# A nanobody against a CDI immunity protein

The surface this nanobody covers is a stretch of strands with exposed aliphatic and aromatic side chains, flanked by a helix on one side and an acidic patch on the other. It belongs to a CDI immunity protein domain-containing protein from Gammaproteobacteria. The structures here are predictions, and every effect on binding is computed from them rather than measured.

Target: MMNEYIFNKIDCDNDKYWVIKSFFNSLNLSEKLLDGVSNIINRTGFVINEMYCHFPDLNNYDPEWHFEGIMFGVCEDEIVVPESVGFSYVRLACEKYLQLHPEDSAKVSTLLAQLP

Starting nanobody: QVQLVESGGGVVQPGRSLRLSCAASGSISFIFIMGWYRQAPGKQRELVASIRTSIGKTNYADSVKGRFTISRDNSKNTMYLQMNSLKPEDTAVYYCYAYLRSDPPGTIVPFEDYWGQGTQVTVSS

Co-folded model of the target and the binder:
């Protein structure tokens, strides 16, 4: 299967964290999942198409940056979660990615070792 | 290259209104936030209002709440600041700001800060 999703059967109505799952699915469809994971591990905010991940900046004058945790966005949908929740989804996304791409096991293992 | 161009500044009497515009041009792939900052002589630049472009969330400085309204038109690359009930304390150079990405789609990049040249607003009788 060339294009299976990282997270199947996303329940937008009942899953509190559906935006994060949609974020990783979209990142994988762009063939950038592992690159995105590397940015999140380094706490480097980024964007690709209409998907974004941001970290707080308490020195910014705009209070939009004064959130606590990790911000994930996909188009018009956004969630801010504690770092522990965000990194648990990074780990789960990496593990599901490895199931789909066992040829990348060394790269995935390196990334998983860097998770908090 | 990305450019932000302000317009709509001028001299008005207290209690009057002005509408500022900021047009963003160039190779823009995604805008995260646009905003207005202002700087009066001898003072630090301060946030006046900002808007999250994809979700529409706004923020305002306390000194302008209820009097100023930030908005975007349907074209997505032009932002407005409607300034009602202007006071002498609103006298400043107003700068358009955008936090955006200019690179082509399909790449992971950091966002970049862009600033306009500024437009003078003077409120005096």
């Amino acid at each position: 299967m060339m294009n299976e999703y990282i997270f199947n059967k996303i329940d937008c109505d009942n899953d509190k964290y559906w935006v994060i799952k949609s974020f990783f699915n979209s990142l994988n469809l762009s063939e950038k999942l592992l690159d995105g994971v590397s940015n999140i591990i380094n706490r480097t905010g980024f964007v690709i198409n209409e998907m974004y991940c941001h970290f707080p900046d308490l020195n910014n004058y705009d209070p939009e940056w004064h959130f606590e945790g990790i911000m994930f966005g996909v188009c018009e949908d956004e969630i801010v979660v504690p770092e522990s929740v965000g990194f648990s989804y990074v780990r789960l996304a990496c593990e599901k990615y490895l199931q789909l791409h066992p040829e990348d096991s060394a790269k995935v293992s390196t990334l998983l070792a860097q998770l908090p | 290259q990305v450019q932000l161009v302000e317009s709509g500044g001028g001299v008005v009497q207290p209690g009057r209104s002005l509408r500022l515009s900021c047009a963003a041009s160039g190779s823009i792939s995604f805008i995260f936030i646009m905003g207005w900052y202002r700087q009066a002589p001898g003072k630090q630049r301060e946030l006046v209002a900002s808007i999250r472009t994809s979700i529409g969330k706004t923020n305002y400085a306390d000194s302008v709440k209820g009097r100023f309204t930030i908005s975007r038109d349907n074209s997505k690359n032009t932002m407005y600041l409607q300034m009602n009930s202007l006071k002498p304390e609103d006298t400043a150079v107003y700068y358009c700001y955008a936090y955006l990405r200019s690179d082509p789609p399909g790449t992971i990049v950091p966002f970049e800060d862009y600033w306009g040249q500024g437009t003078q607003v003077t409120v005096s009788s």

Numbering is sequential along each chain, without an antibody scheme. All swaps are in the nanobody, and each mutant is built on and compared with the template, the best design so far.

## CDR3 and the helix-strand groove

The first mutant pairs I33L with I108S. I33 rests on target E64, while I108 lies in a groove formed by target K32, D35, F46 and I48. Together the swaps are predicted to diminish binding. L33 still meets E64, but S108 keeps only I48 and adds a hydrogen bond to target N39, probably poor compensation for the lost packing.

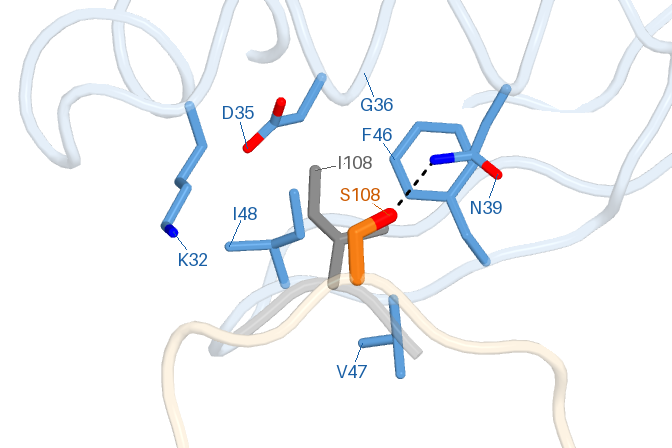
I108S near target K32, D35, N39, F46 and I48, with the old side chain gray, the new one orange and the target blue. Here and below, any dashes link polar atoms that lie close in one sampled model; the discussion ignores those that don't recur across predictions.

I108Y changes the same groove residue, alongside S54R at a serine that grazes target C75 and E76. Predicted binding drops sharply. No reliable pose emerges, so the idea that tyrosine is too bulky for the groove remains a guess.

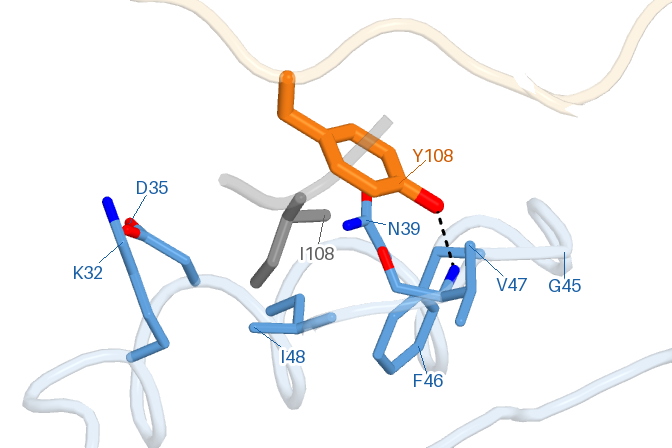
I108Y beside target K32, D35, F46 and I48.

Next come N59L and V109I. N59 lies against target P63 and hydrogen-bonds to E64; V109 pairs backbone to backbone with target V47. The pair is predicted to diminish binding severely. The complex cannot be modelled with confidence, leaving the responsible swap unknown.

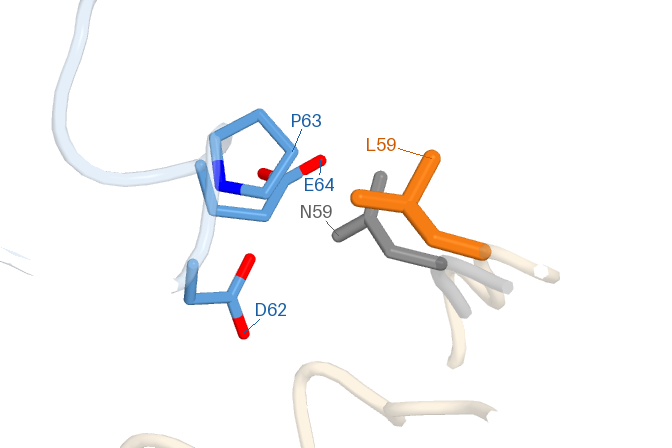
N59L near target D62, P63 and E64.

I108T revisits the groove, together with P110R at a proline that just brushes target G45. Again the computed loss of binding is large. There is no trustworthy pose to inspect, though both a smaller, polar groove residue and the loss of proline's rigidity could unsettle CDR3.

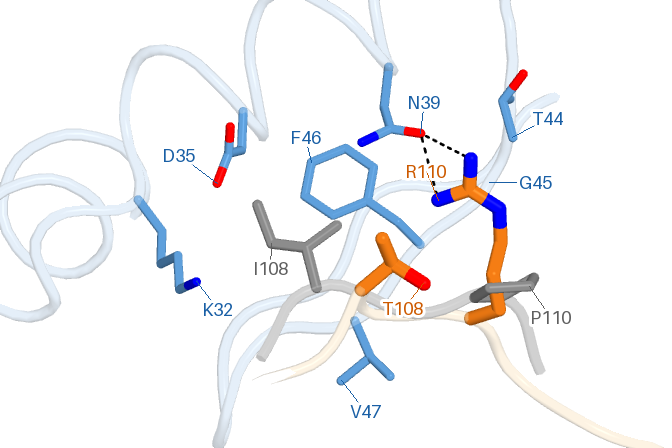
I108T and P110R near target K32, D35, G45 and F46.

## The aromatic face and the acidic patch

S54L replaces the serine at the edge of target C75 and E76, and F111L the ring lying on target V47, Y52 and H54. This mutant is predicted to boost binding and becomes the template. L54 still only skims its neighbors and L111 packs on V47 alone, so the contacts do not explain the gain.

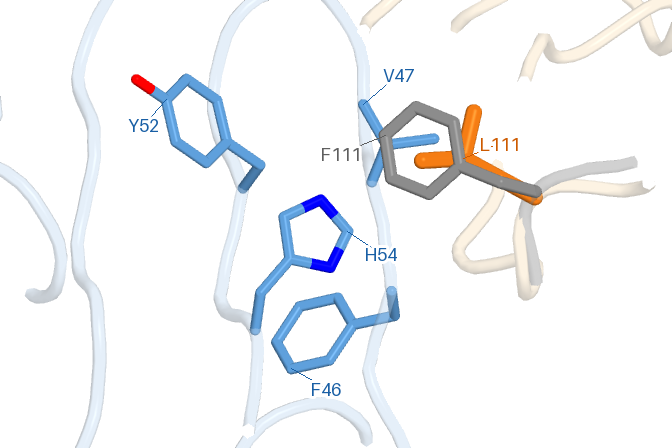
F111L beside target V47, Y52 and H54.

I33R and K57R alter two residues that pack on target E64, the lysine also forming a salt bridge with it. Binding is expected to diminish. Yet R33 gains a salt bridge to target D62, and R57 bridges E64 and E78. Nanobody F32 loses target M71, hinting that the new charge pairs come at the expense of nearby packing.

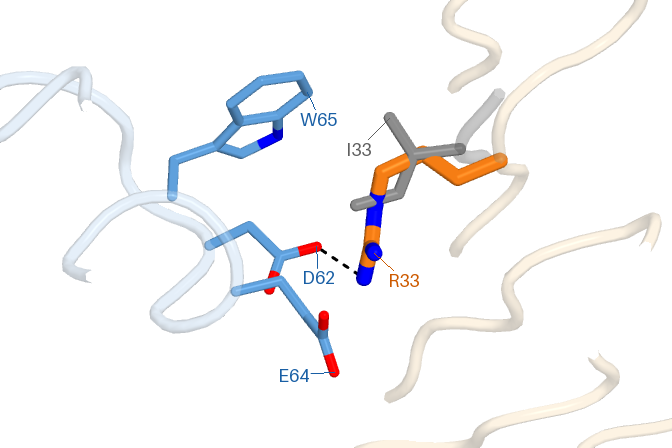
I33R near target D62, E64 and W65.

K57R, at the lysine paired with target E64, is now combined with N59I, at the asparagine touching target P63 and E64. Predicted binding is essentially unchanged, and the template stays. R57 again reaches E64 and E78, while I59 packs on P63 and E64 without a hydrogen bond. The gain and loss may cancel.

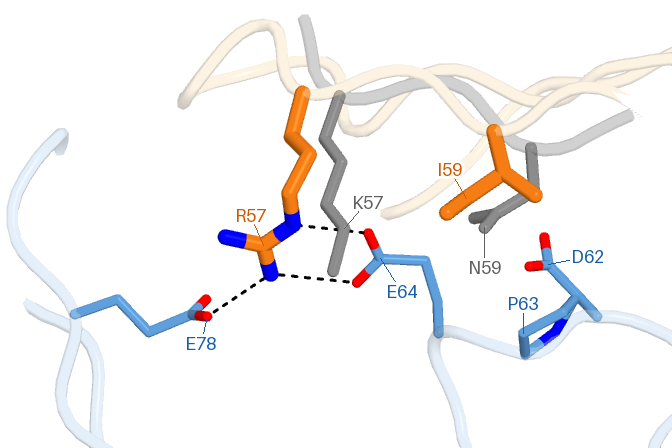
N59I and K57R near target P63, E64 and E78.

In CDR1, F32M replaces a ring nestled among target Y52, H54, W65 and M71, and I33D the isoleucine on target E64. The prediction is diminished binding. M32 misses M71, and D33, despite a hydrogen bond to W65, sits close to target D62, where like charges probably repel.

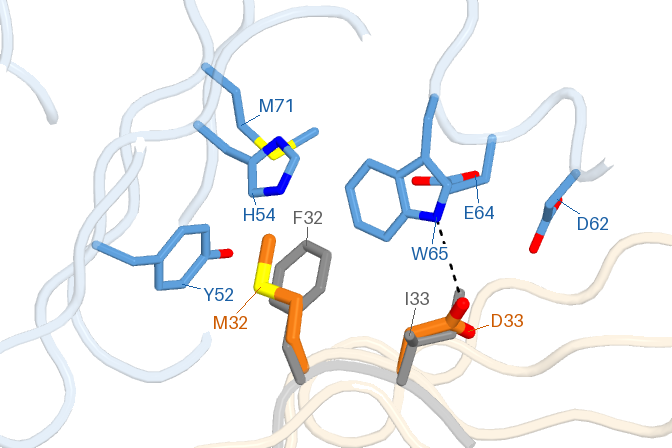
F32M and I33D among target Y52, H54, D62, W65 and M71.

## The strand edge and the rim under CDR2

R101N changes an arginine that packs on target V47 and hydrogen-bonds to its backbone; I108L changes the isoleucine in the groove. These swaps are predicted to boost binding, and both enter the template. N101 keeps only the packing, L108 retains all four groove partners, and nanobody I33 now touches target W65. Leucine may suit the groove's shape better, but neither swap is tested alone.

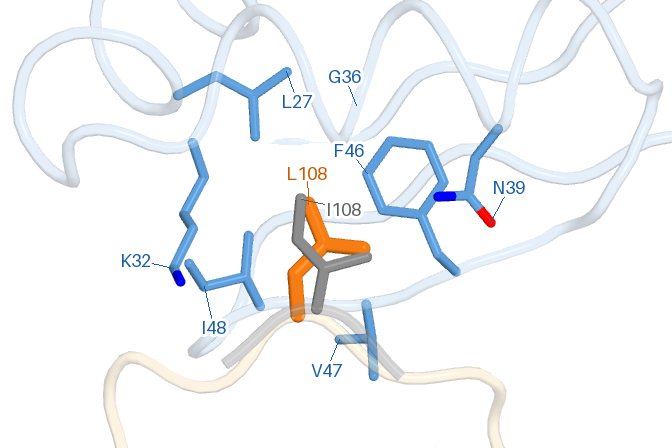
I108L among target L27, K32, F46 and I48.

The next mutant carries K57R, at the salt bridge to target E64, and V109G, at the backbone pairing with target V47. A boost in binding is predicted, making this the new template. G109 keeps the pairing, which needs no side chain, R57 spans target E64 and E78, and nanobody N59 adds a hydrogen bond to target D62. Since K57R brought no net gain with other partners, glycine may matter, perhaps by letting the loop settle.

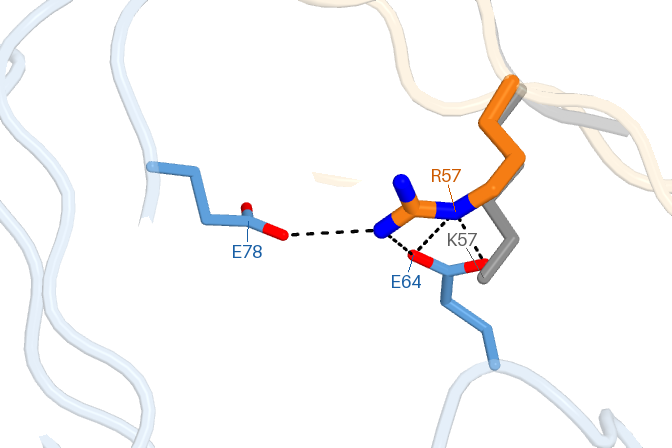
K57R beside target E64 and E78.

L54S and G109V restore two starting residues; in the template, L54 packs on target C75 and G109 pairs with target V47. Reverting them is predicted to diminish binding. V109 keeps the backbone bond, but S54 makes only glancing contact, nanobody I55 leaves target E76, and nanobody N59 loses its bond to target D62. At least one of L54 and G109 evidently contributes.

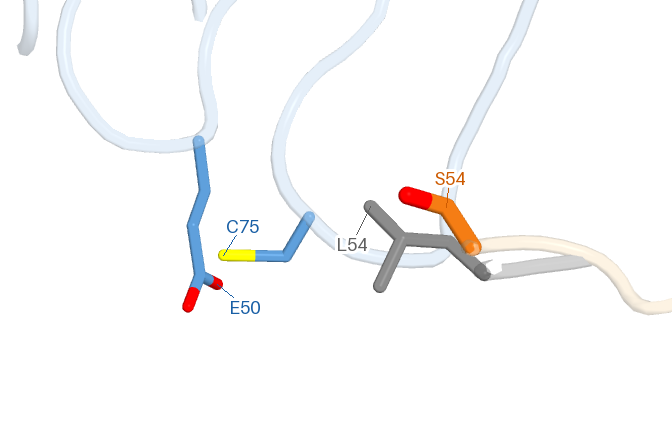
L54S near target E50 and C75.

I55K replaces the isoleucine resting on target E76, and P105T a proline that lightly touches target N49. Modelled binding is greatly diminished. K55 hydrogen-bonds to the E76 backbone and packs on target E78 without forming a salt bridge, while T105 stays peripheral. These contacts hardly explain so large a loss; removing proline may loosen CDR3.

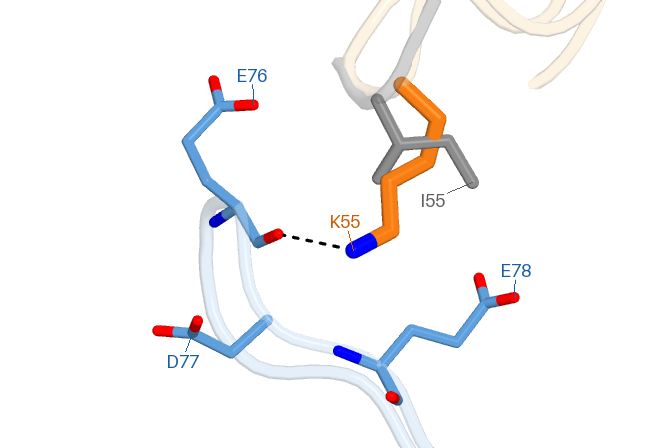
I55K near target E76, D77 and E78.

S50A removes a hydroxyl bonded to target D62, while I55F puts a ring in place of the isoleucine on target E76. A steep fall in binding is predicted. With no dependable pose, the missing hydrogen bond and the added bulk are both plausible causes.

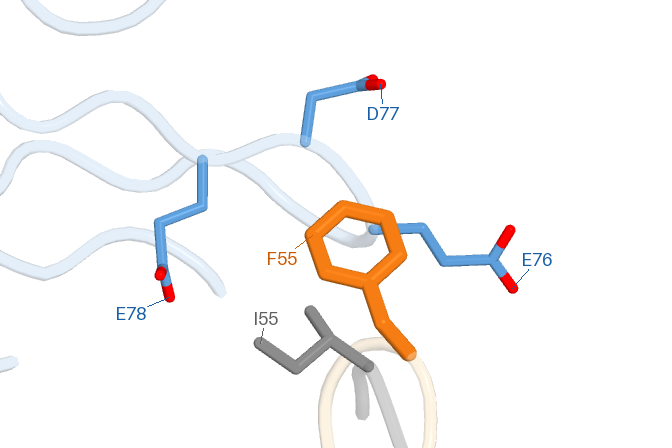
I55F beside target E76, D77 and E78.

## Around target W65 and N49

Y99M changes the tyrosine packed on target W65, and P105Q the proline skirting target N49. The combination should diminish binding, according to the prediction. M99 still meets W65, but Q105 has no stable partner. Some packing appears elsewhere, yet nanobody G106 loses its backbone bond to N49 and framework Y37 leaves target Y61, suggesting a shifted fit.

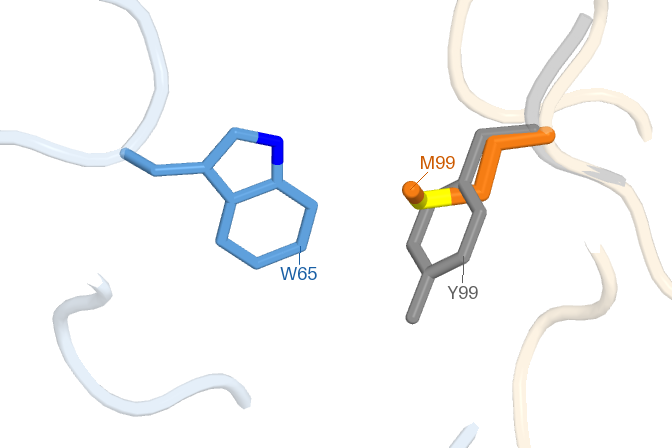
Y99M beside target W65.

Y99W enlarges the ring on target W65, and G106H adds a side chain where the backbone bonds to target N49. This pair is predicted to diminish binding heavily. W99 keeps W65 and H106 even adds a second bond to N49, although nanobody N59 loses target D62. The contacts leave the size of the loss unexplained, but the loop may need glycine's conformational freedom.

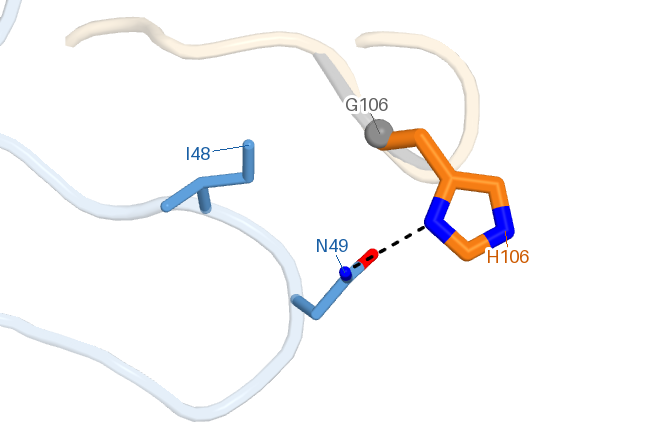
G106H near target I48 and N49.

I33T alters the residue now packed on target E64 and W65, and G106M the glycine bonded to target N49. Computed binding diminishes. T33 gives up both partners and only grazes target D62. M106 keeps the backbone bond and reaches target S30, but nanobody L108 loses target I48, so reduced packing at both sites is a likely cause.

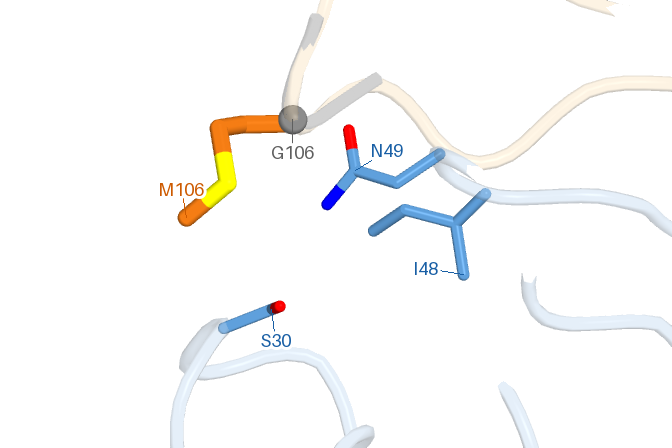
G106M near target S30, I48 and N49.

F30Y and F32L change two CDR1 rings, the first on target V47, E50 and Y52, the second on target Y52, H54, W65 and M71. They are predicted to diminish binding. Y30 keeps its partners, whereas L32 loses Y52 and M71. As with methionine, a non-aromatic side chain seems to fill this site incompletely.

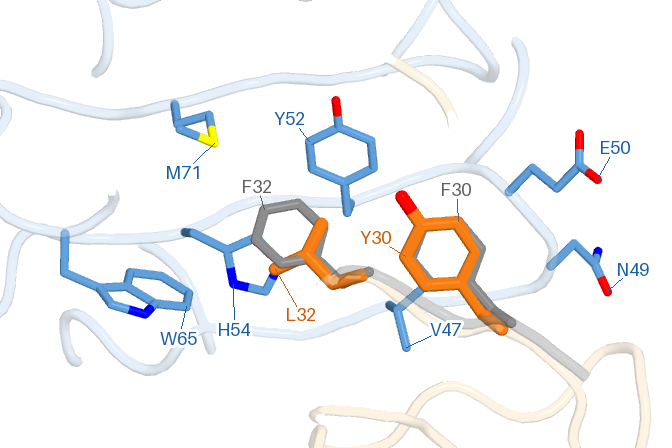
F30Y and F32L among target V47, E50, Y52, H54, W65 and M71.

## What this surface favors

The best design carries S54L, K57R, R101N, I108L, V109G and F111L. It is predicted to bind far better than the starting nanobody, with a confidently modelled interface.

Its sequence: QVQLVESGGGVVQPGRSLRLSCAASGSISFIFIMGWYRQAPGKQRELVASIRTLIGRTNYADSVKGRFTISRDNSKNTMYLQMNSLKPEDTAVYYCYAYLNSDPPGTLGPLEDYWGQGTQVTVSS

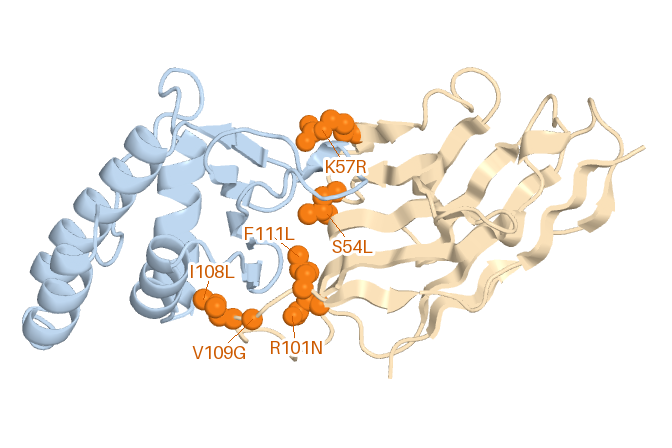
The final complex, with the target pale blue, the nanobody pale orange and side chains that differ from the start as orange spheres.

Because the swaps come in pairs, individual preferences are inferences. The predictions favor a medium aliphatic side chain at nanobody position 108, leucine in the best design, for the groove by target F46 and I48. Glycines at 106 and 109 supply backbone bonds to target N49 and V47. On the aromatic face, the preferred nanobody residues are F30 and F32 against target Y52, and I33 and Y99 against target W65, while leucine suffices at 111.

At the acidic patch, the predictions favor nanobody R52 and R57 paired with target E64 and E78, and S50 and N59 hydrogen-bonding to target D62. Aliphatic L54 and I55 cover the rim at target C75 and E76.

They disfavor polar or aromatic residues at nanobody position 108, side chains at 106, loss of the ring at 32 or the proline at 105, and charge of either sign at 33. An acidic surface does not reward every added positive charge, and mutants that trade packing for a new polar bond generally fare worse in these models.